User: How can a nanobody grip a surface where acidic side chains, greasy ones and exposed backbone lie side by side? The target is a HicB family protein from Prolixibacteraceae, possibly one domain of it.

Target sequence: MRKILVIIEKGTDGLFSAYTPETKSTVLNGQGTTVEEAMNNMKESMQEVIELYQETEQEVPDELQEPIEFEYKYDIPSVFNHFDEINLTTFSRKIGINPSLLRQYKNGLAYASKKQAEKIKKGLHELGKQLSSTQL

Starting nanobody: QVQLVEYGGGSVQAGGYLRLSCVASGSISNIHFMGWYRQAPGKERELVASIYGEDLRLYADSVKGRFTISRDNAKNTVYLQMNSLKPEDTAVYYCAARTFLNRKKQYWGQGTQVTVSS

Backbone model:
């Protein structure tokens, strides 16, 4: 299983970007109006690169051969765009961040300090832990 | 919509050189692939050289070391420098492009003839 790091960011143009900063053959890029669209767009770029190696009768680099596991790392706007089932008002109160400020972080109108980003990260991990341990 | 126009084709003696250019116009901000294909009489069209993304350049084995693809973003132009030309390089050369948002459609120029005489 090959693991490829994918960075997801919201750009100043309002589009979400997905890119692979650690691939040695080439950086794979994708864009979209949603995080899911950007992820899929990046995967299409990977397929196009593979086809170019094949068309030029060159061996596809090992890093692009299946199976591949993408590991996503999100900026704050992207994580809340992707996991939009999270209520920002309720979540912000639980982690001790002003709801209006968290909405500004999500919308790219303000940037979280390292301390605020750690609160958000910790809160997301705690929610995930609680959800995964829930019995119905 | 992308329009592509090739320039620089012509006739040259073996061992000579030519530089092709492909000028892109229209909705060009999303172009992520540009390439040169060629088609000799009786053969299938083949990819000769390509630029994918910012810096991935791939060449057919038959032209490695002789042809160089490059791009000038300020002019929306892709070049193919063809050195040490051989009679086997005789073909119609086509510029092609794809965009991020409509990957199913590859845009083509009308082609330019390259003839290499011995």
């Amino acid at each position: 299983m090959r693991k490829i790091l994918v960075i997801i960011e919201k750009g100043t143009d309002g589009l979400f970007s997905a890119y692979t900063p650690e691939t040695k053959s080439t950086v794979l890029n994708g864009q979209g109006t949603t995080v899911e669209e950007a992820m899929n767009n990046m995967k299409e770029s990977m397929q196009e690169v593979i086809e170019l190696y094949q068309e030029t009768e060159q061996e596809v680099p090992d890093e692009l051969q299946e199976p591949i596991e993408f590991e996503y790392k999100y900026d704050i706007p992207s994580v809340f765009n992707h996991f939009d089932e999270i209520n920002l008002t309720t979540f912000s109160r639980k982690i001790g961040i002003n709801p209006s400020l968290l909405r500004q972080y999500k919308n790219g109108l303000a940037y979280a300090s390292k301390k605020q980003a750690e609160k958000i990260k910790k809160g997301l991990h705690e929610l995930g832990k609680q959800l995964s341990s829930t019995q119905l | 919509q992308v329009q592509l126009v090739e320039y620089g084709g012509g006739s040259v003696q073996a061992g000579g050189y030519l530089r092709l250019s492909c000028v892109a116009s229209g909705s060009i901000s999303n172009i992520h692939f540009m390439g040169w294909y060629r088609q000799a009489p009786g053969k299938e069209r083949e990819l000769v050289a390509s630029i994918y993304g910012e810096d991935l350049r791939l060449y057919a084995d038959s032209v490695k070391g002789r042809f160089t693809i490059s791009r000038d973003n300020a002019k929306n132009t892709v070049y193919l420098q063809m050195n040490s030309l051989k009679p086997e390089d005789t073909a119609v050369y086509y510029c092609a492009a794809r965009t991020f948002l409509n990957r199913k459609k590859q845009y083509w120029g009308q082609g330019t003839q390259v003839t290499v005489s011995s």

Reply: It has to cover the nonpolar groups while finding partners for the polar ones it takes out of water. All structures and binding effects here are computed, not measured. Numbering runs sequentially along each chain, with no antibody scheme.

User: The first mutant is Y52D/Y59G, in CDR2. Y52 lies against target S45, E48, V49 and L52, hydrogen-bonding to the first two, and Y59's backbone bonds to target Q58. Do these edits make the binder less effective?

Reply: Yes, predicted binding is far weaker, and no reliable bound structure emerges. Aspartate probably gives up the ring's packing and repels target E48, though the flexible glycine may share the blame. The starting nanobody remains the working design.

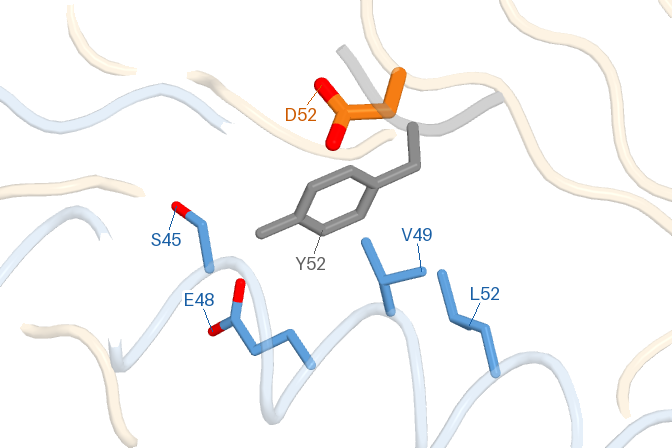
Y52D is overlaid on the earlier pose, with the old side chain gray, the new one orange, and target S45, E48, V49 and L52 blue. Each close-up shows one of several predicted models, with close polar atoms joined by dashes; the text follows the consensus of the predictions, so the two can differ.

User: In CDR2, S50 grazes target L52, while L58 rests on target L52 and Y53. How does S50R/L58I compare with the working design in affinity?

Reply: It is predicted to fall far short, and its placement is uncertain. Arginine may crowd a nonpolar patch with charge, or isoleucine's branching may fit poorly.

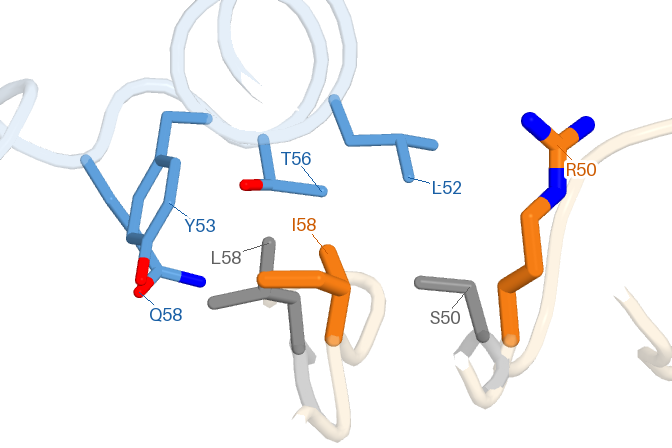
S50R/L58I is shown with target L52, Y53, T56 and Q58.

User: F33, in CDR1, touches target L52, and Y59 has its backbone bond to target Q58. How does F33P/Y59P affect the favourability of binding?

Reply: It drops sharply in the prediction, leaving no trustworthy complex. Proline restricts the backbone and lacks an amide hydrogen, so either edit could distort the binding surface.

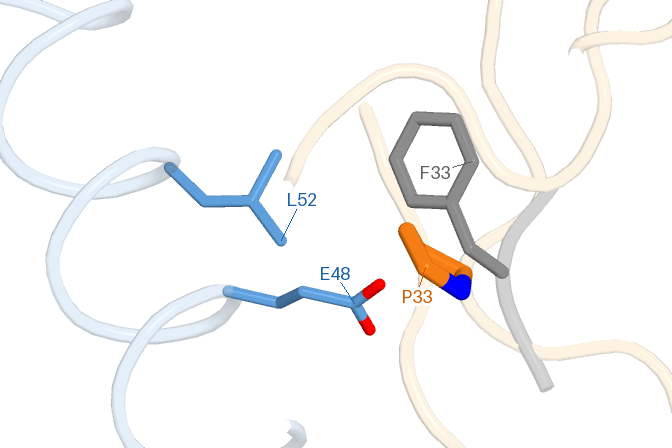
F33P is overlaid on the earlier pose beside target E48 and L52.

User: Y59T/R98Y changes that same partner of target Q58, along with CDR3's R98, which only brushes target E48. True or false: binding changes very little.

Reply: False; modelled binding deteriorates greatly, and the new contacts cannot be assigned. Losing a positive charge near an acidic helix may matter, but threonine's effect cannot be separated out.

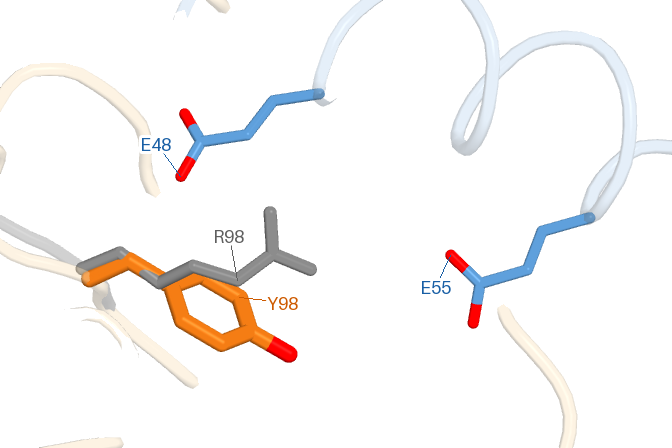
R98Y is overlaid on the earlier pose near target E48 and E55.

User: F33G/S50D alters two neighbours of target L52, with F33 pressed against it and S50 just within reach. Is this binder less effective?

Reply: Yes, it is predicted to be weaker, with no dependable docking. Removing a ring and adding a carboxylate both seem poorly suited to facing a leucine.

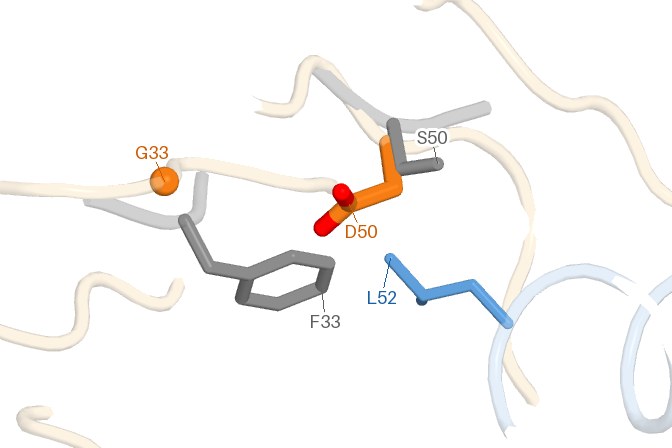
F33G/S50D is shown with target L52.

User: D55, in CDR2, skims target T26, and Y59 bonds through its backbone to target Q58. How does the affinity of D55H/Y59H compare?

Reply: It is predicted to outperform the working design, and replaces it. H59 keeps the backbone bond and H55 makes no lasting contact, while bonds from Y52 to target S45 and F100 to target N41 disappear. These contacts do not explain the gain, though shedding a negative charge near an acidic target might help.

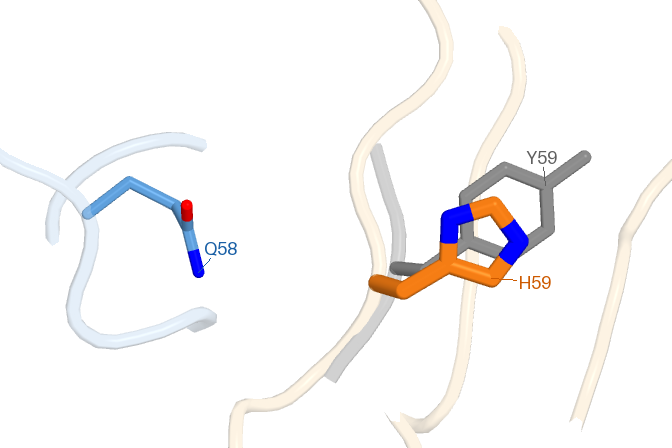
Y59H is shown with target Q58.

User: CDR3's R103 forms salt bridges with target E44 and E48 and hydrogen bonds with target N41 and S45. S50 hardly reaches target L52. What does S50R/R103L do to the favourability of binding?

Reply: Computed favourability falls steeply, and no clear binding mode remains. Leucine cannot supply those polar contacts, but S50R appears in another poor mutant too, so either could be responsible.

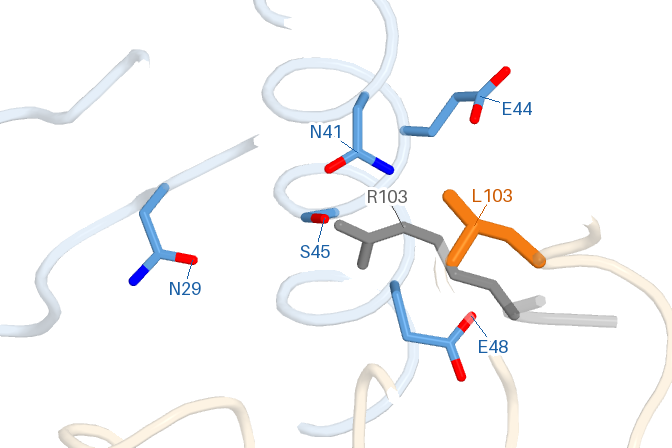
R103L is shown with target N29, N41, E44, S45 and E48.

User: F33W/F100Y changes the ring touching target L52 and the CDR3 ring touching target N29. True or false: binding stays about the same.

Reply: False; predicted binding worsens. Both contacts persist, and Y100's backbone bonds to target N41. However, L56 leaves target V49, and Y52 trades its bond to the backbone of target S45 for one to the side chain. The larger rings may nudge CDR2 out of place.

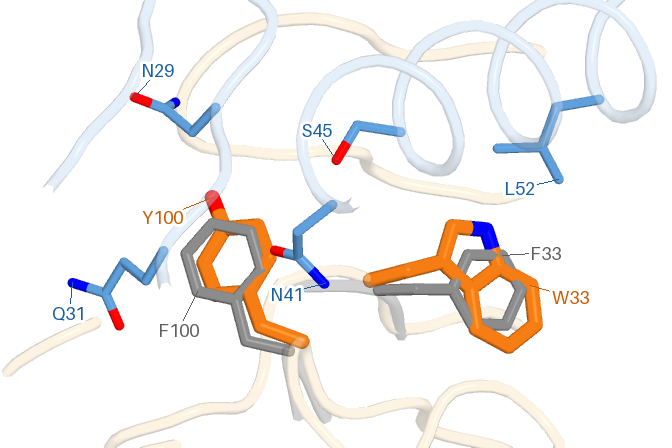
F33W/F100Y is shown with target N29, Q31, N41, S45 and L52.

User: CDR2's L56 nestles among target T26, V49 and Y53, and R98 now forms a salt bridge with target E48. Does L56F/R98N make the binder less effective?

Reply: Yes, much less by prediction, with the bound arrangement unresolved. Phenylalanine may be too bulky for that niche, and neutral asparagine cannot replace the salt bridge.

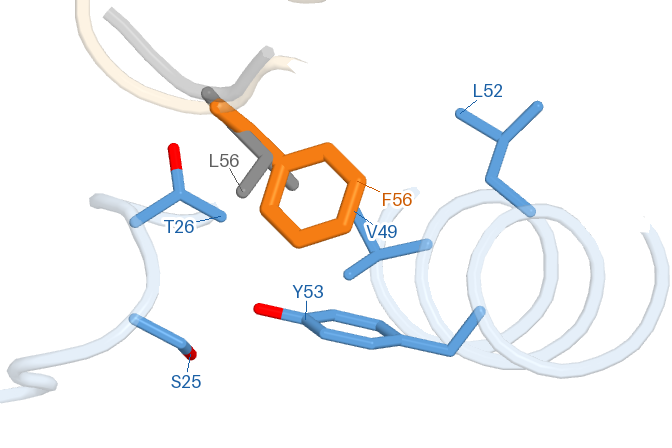
L56F is overlaid on the earlier pose among target S25, T26, V49, L52 and Y53.

User: F33W/L56W enlarges both F33, on target L52, and L56, against target T26, V49 and Y53. How does its affinity compare with the working design's?

Reply: Its predicted affinity is far lower. W33 still meets target L52. W56 touches target S25, T26 and Y53 and bonds to the backbone of S25, but misses target V49, while L58 loses target T56. New hydrogen bonds form elsewhere, yet they apparently cannot offset the disturbed packing.

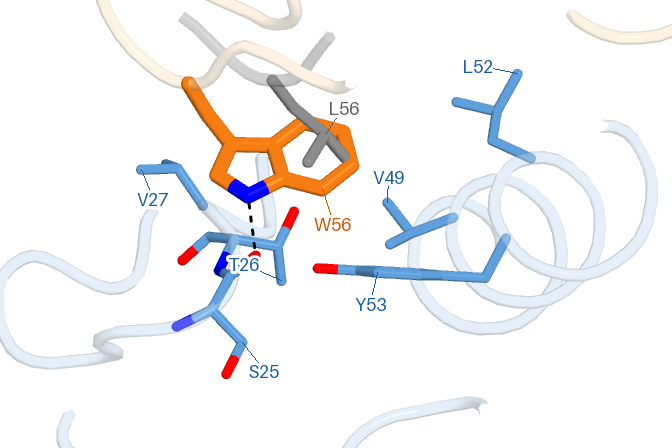
L56W is shown with target S25, T26, V49 and Y53.

User: CDR1's H32 hydrogen-bonds to target E48, and CDR2's G53 has no stable contact. How does H32R/G53N affect the favourability of binding?

Reply: It goes up in the prediction, and this mutant becomes the working design. R32 makes a salt bridge with target E48, lies against target S45, and bonds to target N41 and the backbone of target N29. N53 bonds to target N29 and the backbone of target V27. Y52 gains a backbone bond to target T26, although L56 loses target V49 and R103 loses its bond to the backbone of target N41. Both edits plausibly help by pairing with polar groups beside the acidic helix.

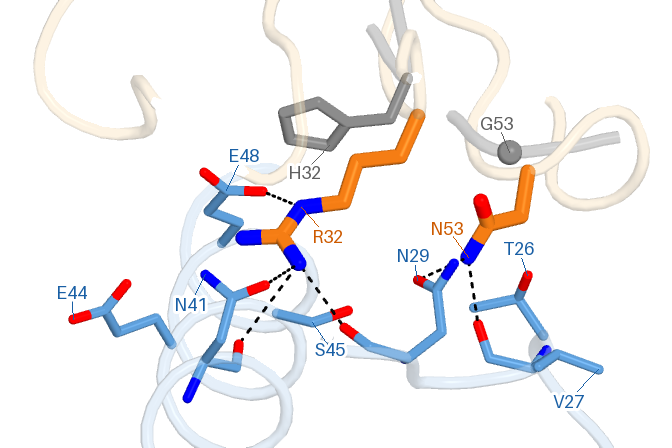
H32R/G53N is shown with target V27, N29, N41, S45 and E48.

User: R32I/R103Q replaces that arginine spanning target N29, N41, S45 and E48, plus R103, which now only leans on target E44. True or false: binding barely changes.

Reply: False; expected binding deteriorates badly, and no convincing complex forms. Isoleucine cannot reproduce R32's polar network, a likely cause, although both edits remove positive charge.

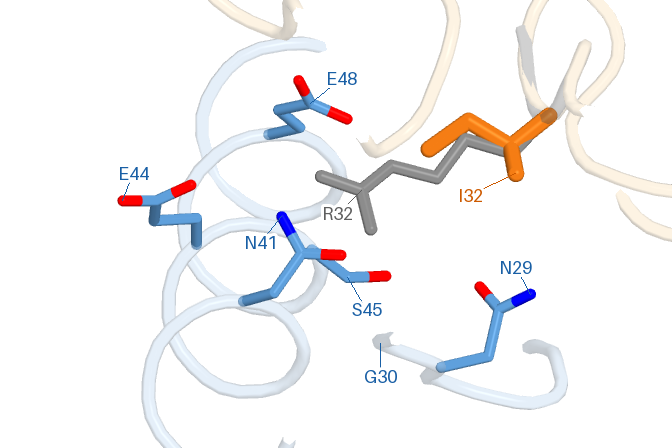
R32I is overlaid on the earlier pose with target N29, N41, S45 and E48.

User: CDR2's E54 has no persistent partner, while F100 now rests on target Q31 and bonds through its backbone to target N41. Does E54D/F100I make the binder less effective?

Reply: No, it is predicted to be more effective, and both edits join the working design. I100 keeps those contacts and adds target G30, while R32 loses its bond to the backbone of target N41. The compact isoleucine may sit better against the strand, though D54, still without a steady contact, could contribute indirectly.

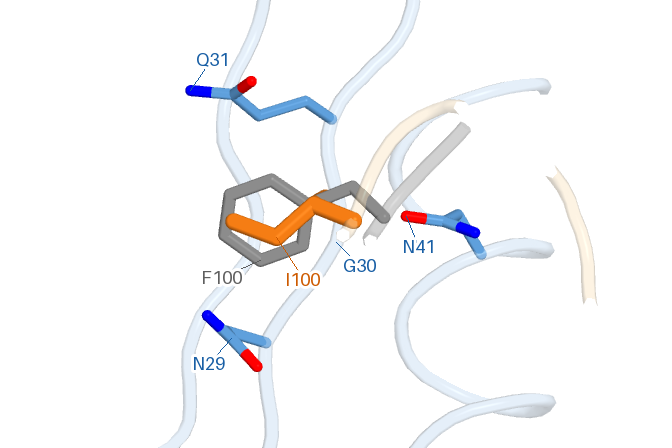
F100I is shown with target N29, G30, Q31 and N41.

User: In CDR3, R98 pairs with target E48, and K104 makes no regular contact. How does R98L/K104H compare in affinity?

Reply: It falls far below the working design in the prediction, with no settled orientation. Losing the salt bridge is a plausible cause, perhaps compounded by losing the lysine's charge.

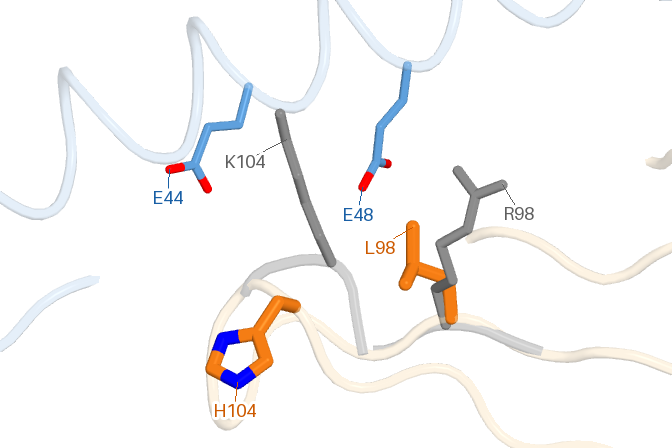
R98L/K104H is overlaid on the earlier pose near target E44 and E48.

User: R32K/F33Y swaps in similar side chains where R32 engages target N29, N41, S45 and E48 and F33 meets target L52. What happens to the favourability of binding?

Reply: Modelled favourability goes down greatly. K32 bonds to target N29 and S45 but lacks the links to target N41 and E48, although R103 picks up a salt bridge to the latter. Y33 still touches target L52. Lysine's single amino group probably cannot span as many partners as arginine's broad guanidinium, but tyrosine's hydroxyl may also cost something.

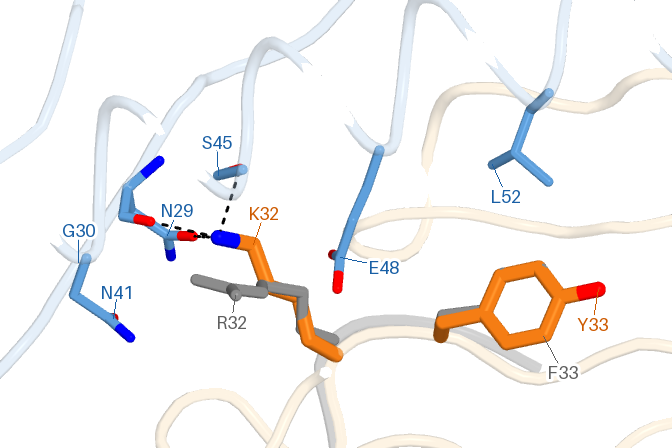
R32K/F33Y is shown with target N29, N41, S45, E48 and L52.

User: N53 bonds to target N29 and the backbone of target V27, and L58 covers target L52, Y53 and T56. True or false: N53H/L58I has little effect on binding.

Reply: False; predicted binding is far worse. I58 keeps the same partners, and H53 still bonds to target N29 but merely touches target V27. That lost backbone bond may matter, though both mutants carrying L58I fare badly, so its shape is also suspect.

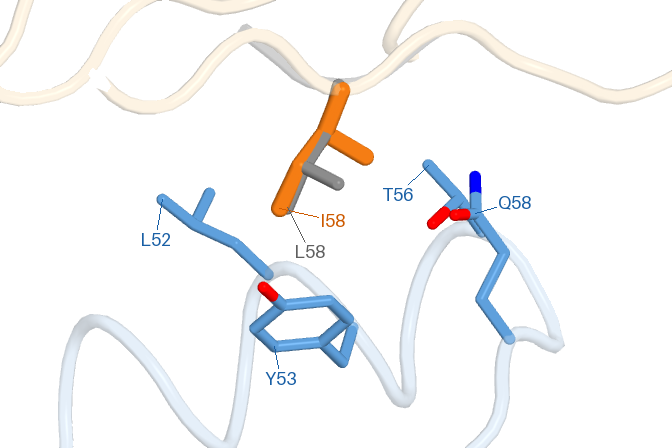
L58I is shown with target L52, Y53, T56 and Q58.

User: Y52 bonds to target T26, S45 and E48 and lies over target V49 and L52, while CDR3's L101 touches target Q31. Does Y52R/L101F make the binder less effective?

Reply: Yes, computed binding is much weaker, and the contacts are too uncertain to read. Arginine probably replaces the ring poorly on this partly nonpolar surface, despite the nearby acid, and F101 may add crowding.

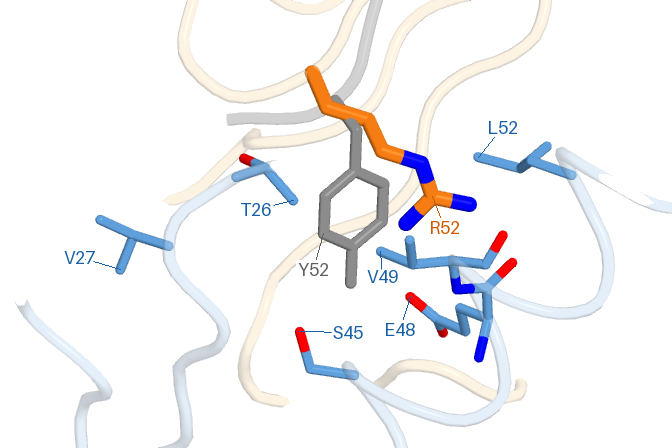
Y52R is overlaid on the earlier pose with target T26, S45, E48, V49 and L52.

User: Which design is best overall, and what does this target want from a binder?

Reply: The best carries H32R/G53N/E54D/D55H/Y59H/F100I. It is predicted to bind far better than the start, with a confidently modelled interface.

Final sequence: QVQLVEYGGGSVQAGGYLRLSCVASGSISNIRFMGWYRQAPGKERELVASIYNDHLRLHADSVKGRFTISRDNAKNTVYLQMNSLKPEDTAVYYCAARTILNRKKQYWGQGTQVTVSS

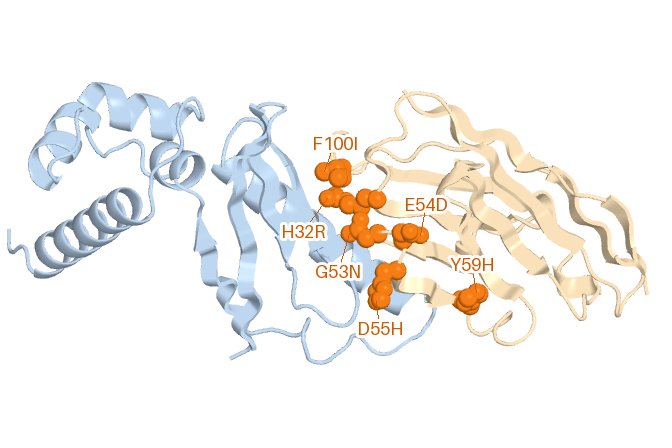
The final complex shows the target in pale blue, the binder in pale orange and the changed side chains as orange spheres.

The predictions favour positive charge around target E48, supplied by binder R32 and R98, with R32 also reaching target N29 and N41. Binder Y52 suits the boundary between polar and greasy surface, bonding to target S45 and E48 while covering target V49 and L52. Beside it, binder F33, L56 and L58 provide nonpolar cover for target L52, Y53 and T56.

Toward the edges, the predictions favour a small amide at binder position 53 for target V27 and N29, and aliphatic side chains at 100 and 101 against target G30 and Q31. Binder position 59 holds target Q58 through its backbone, with either tyrosine or histidine.

They disfavour mutants that remove the arginines, put charge at binder positions 50 or 52, enlarge 56, replace F33 or L58, or place glycine or proline at 59. Because every mutant carries two edits, each of these preferences remains an inference.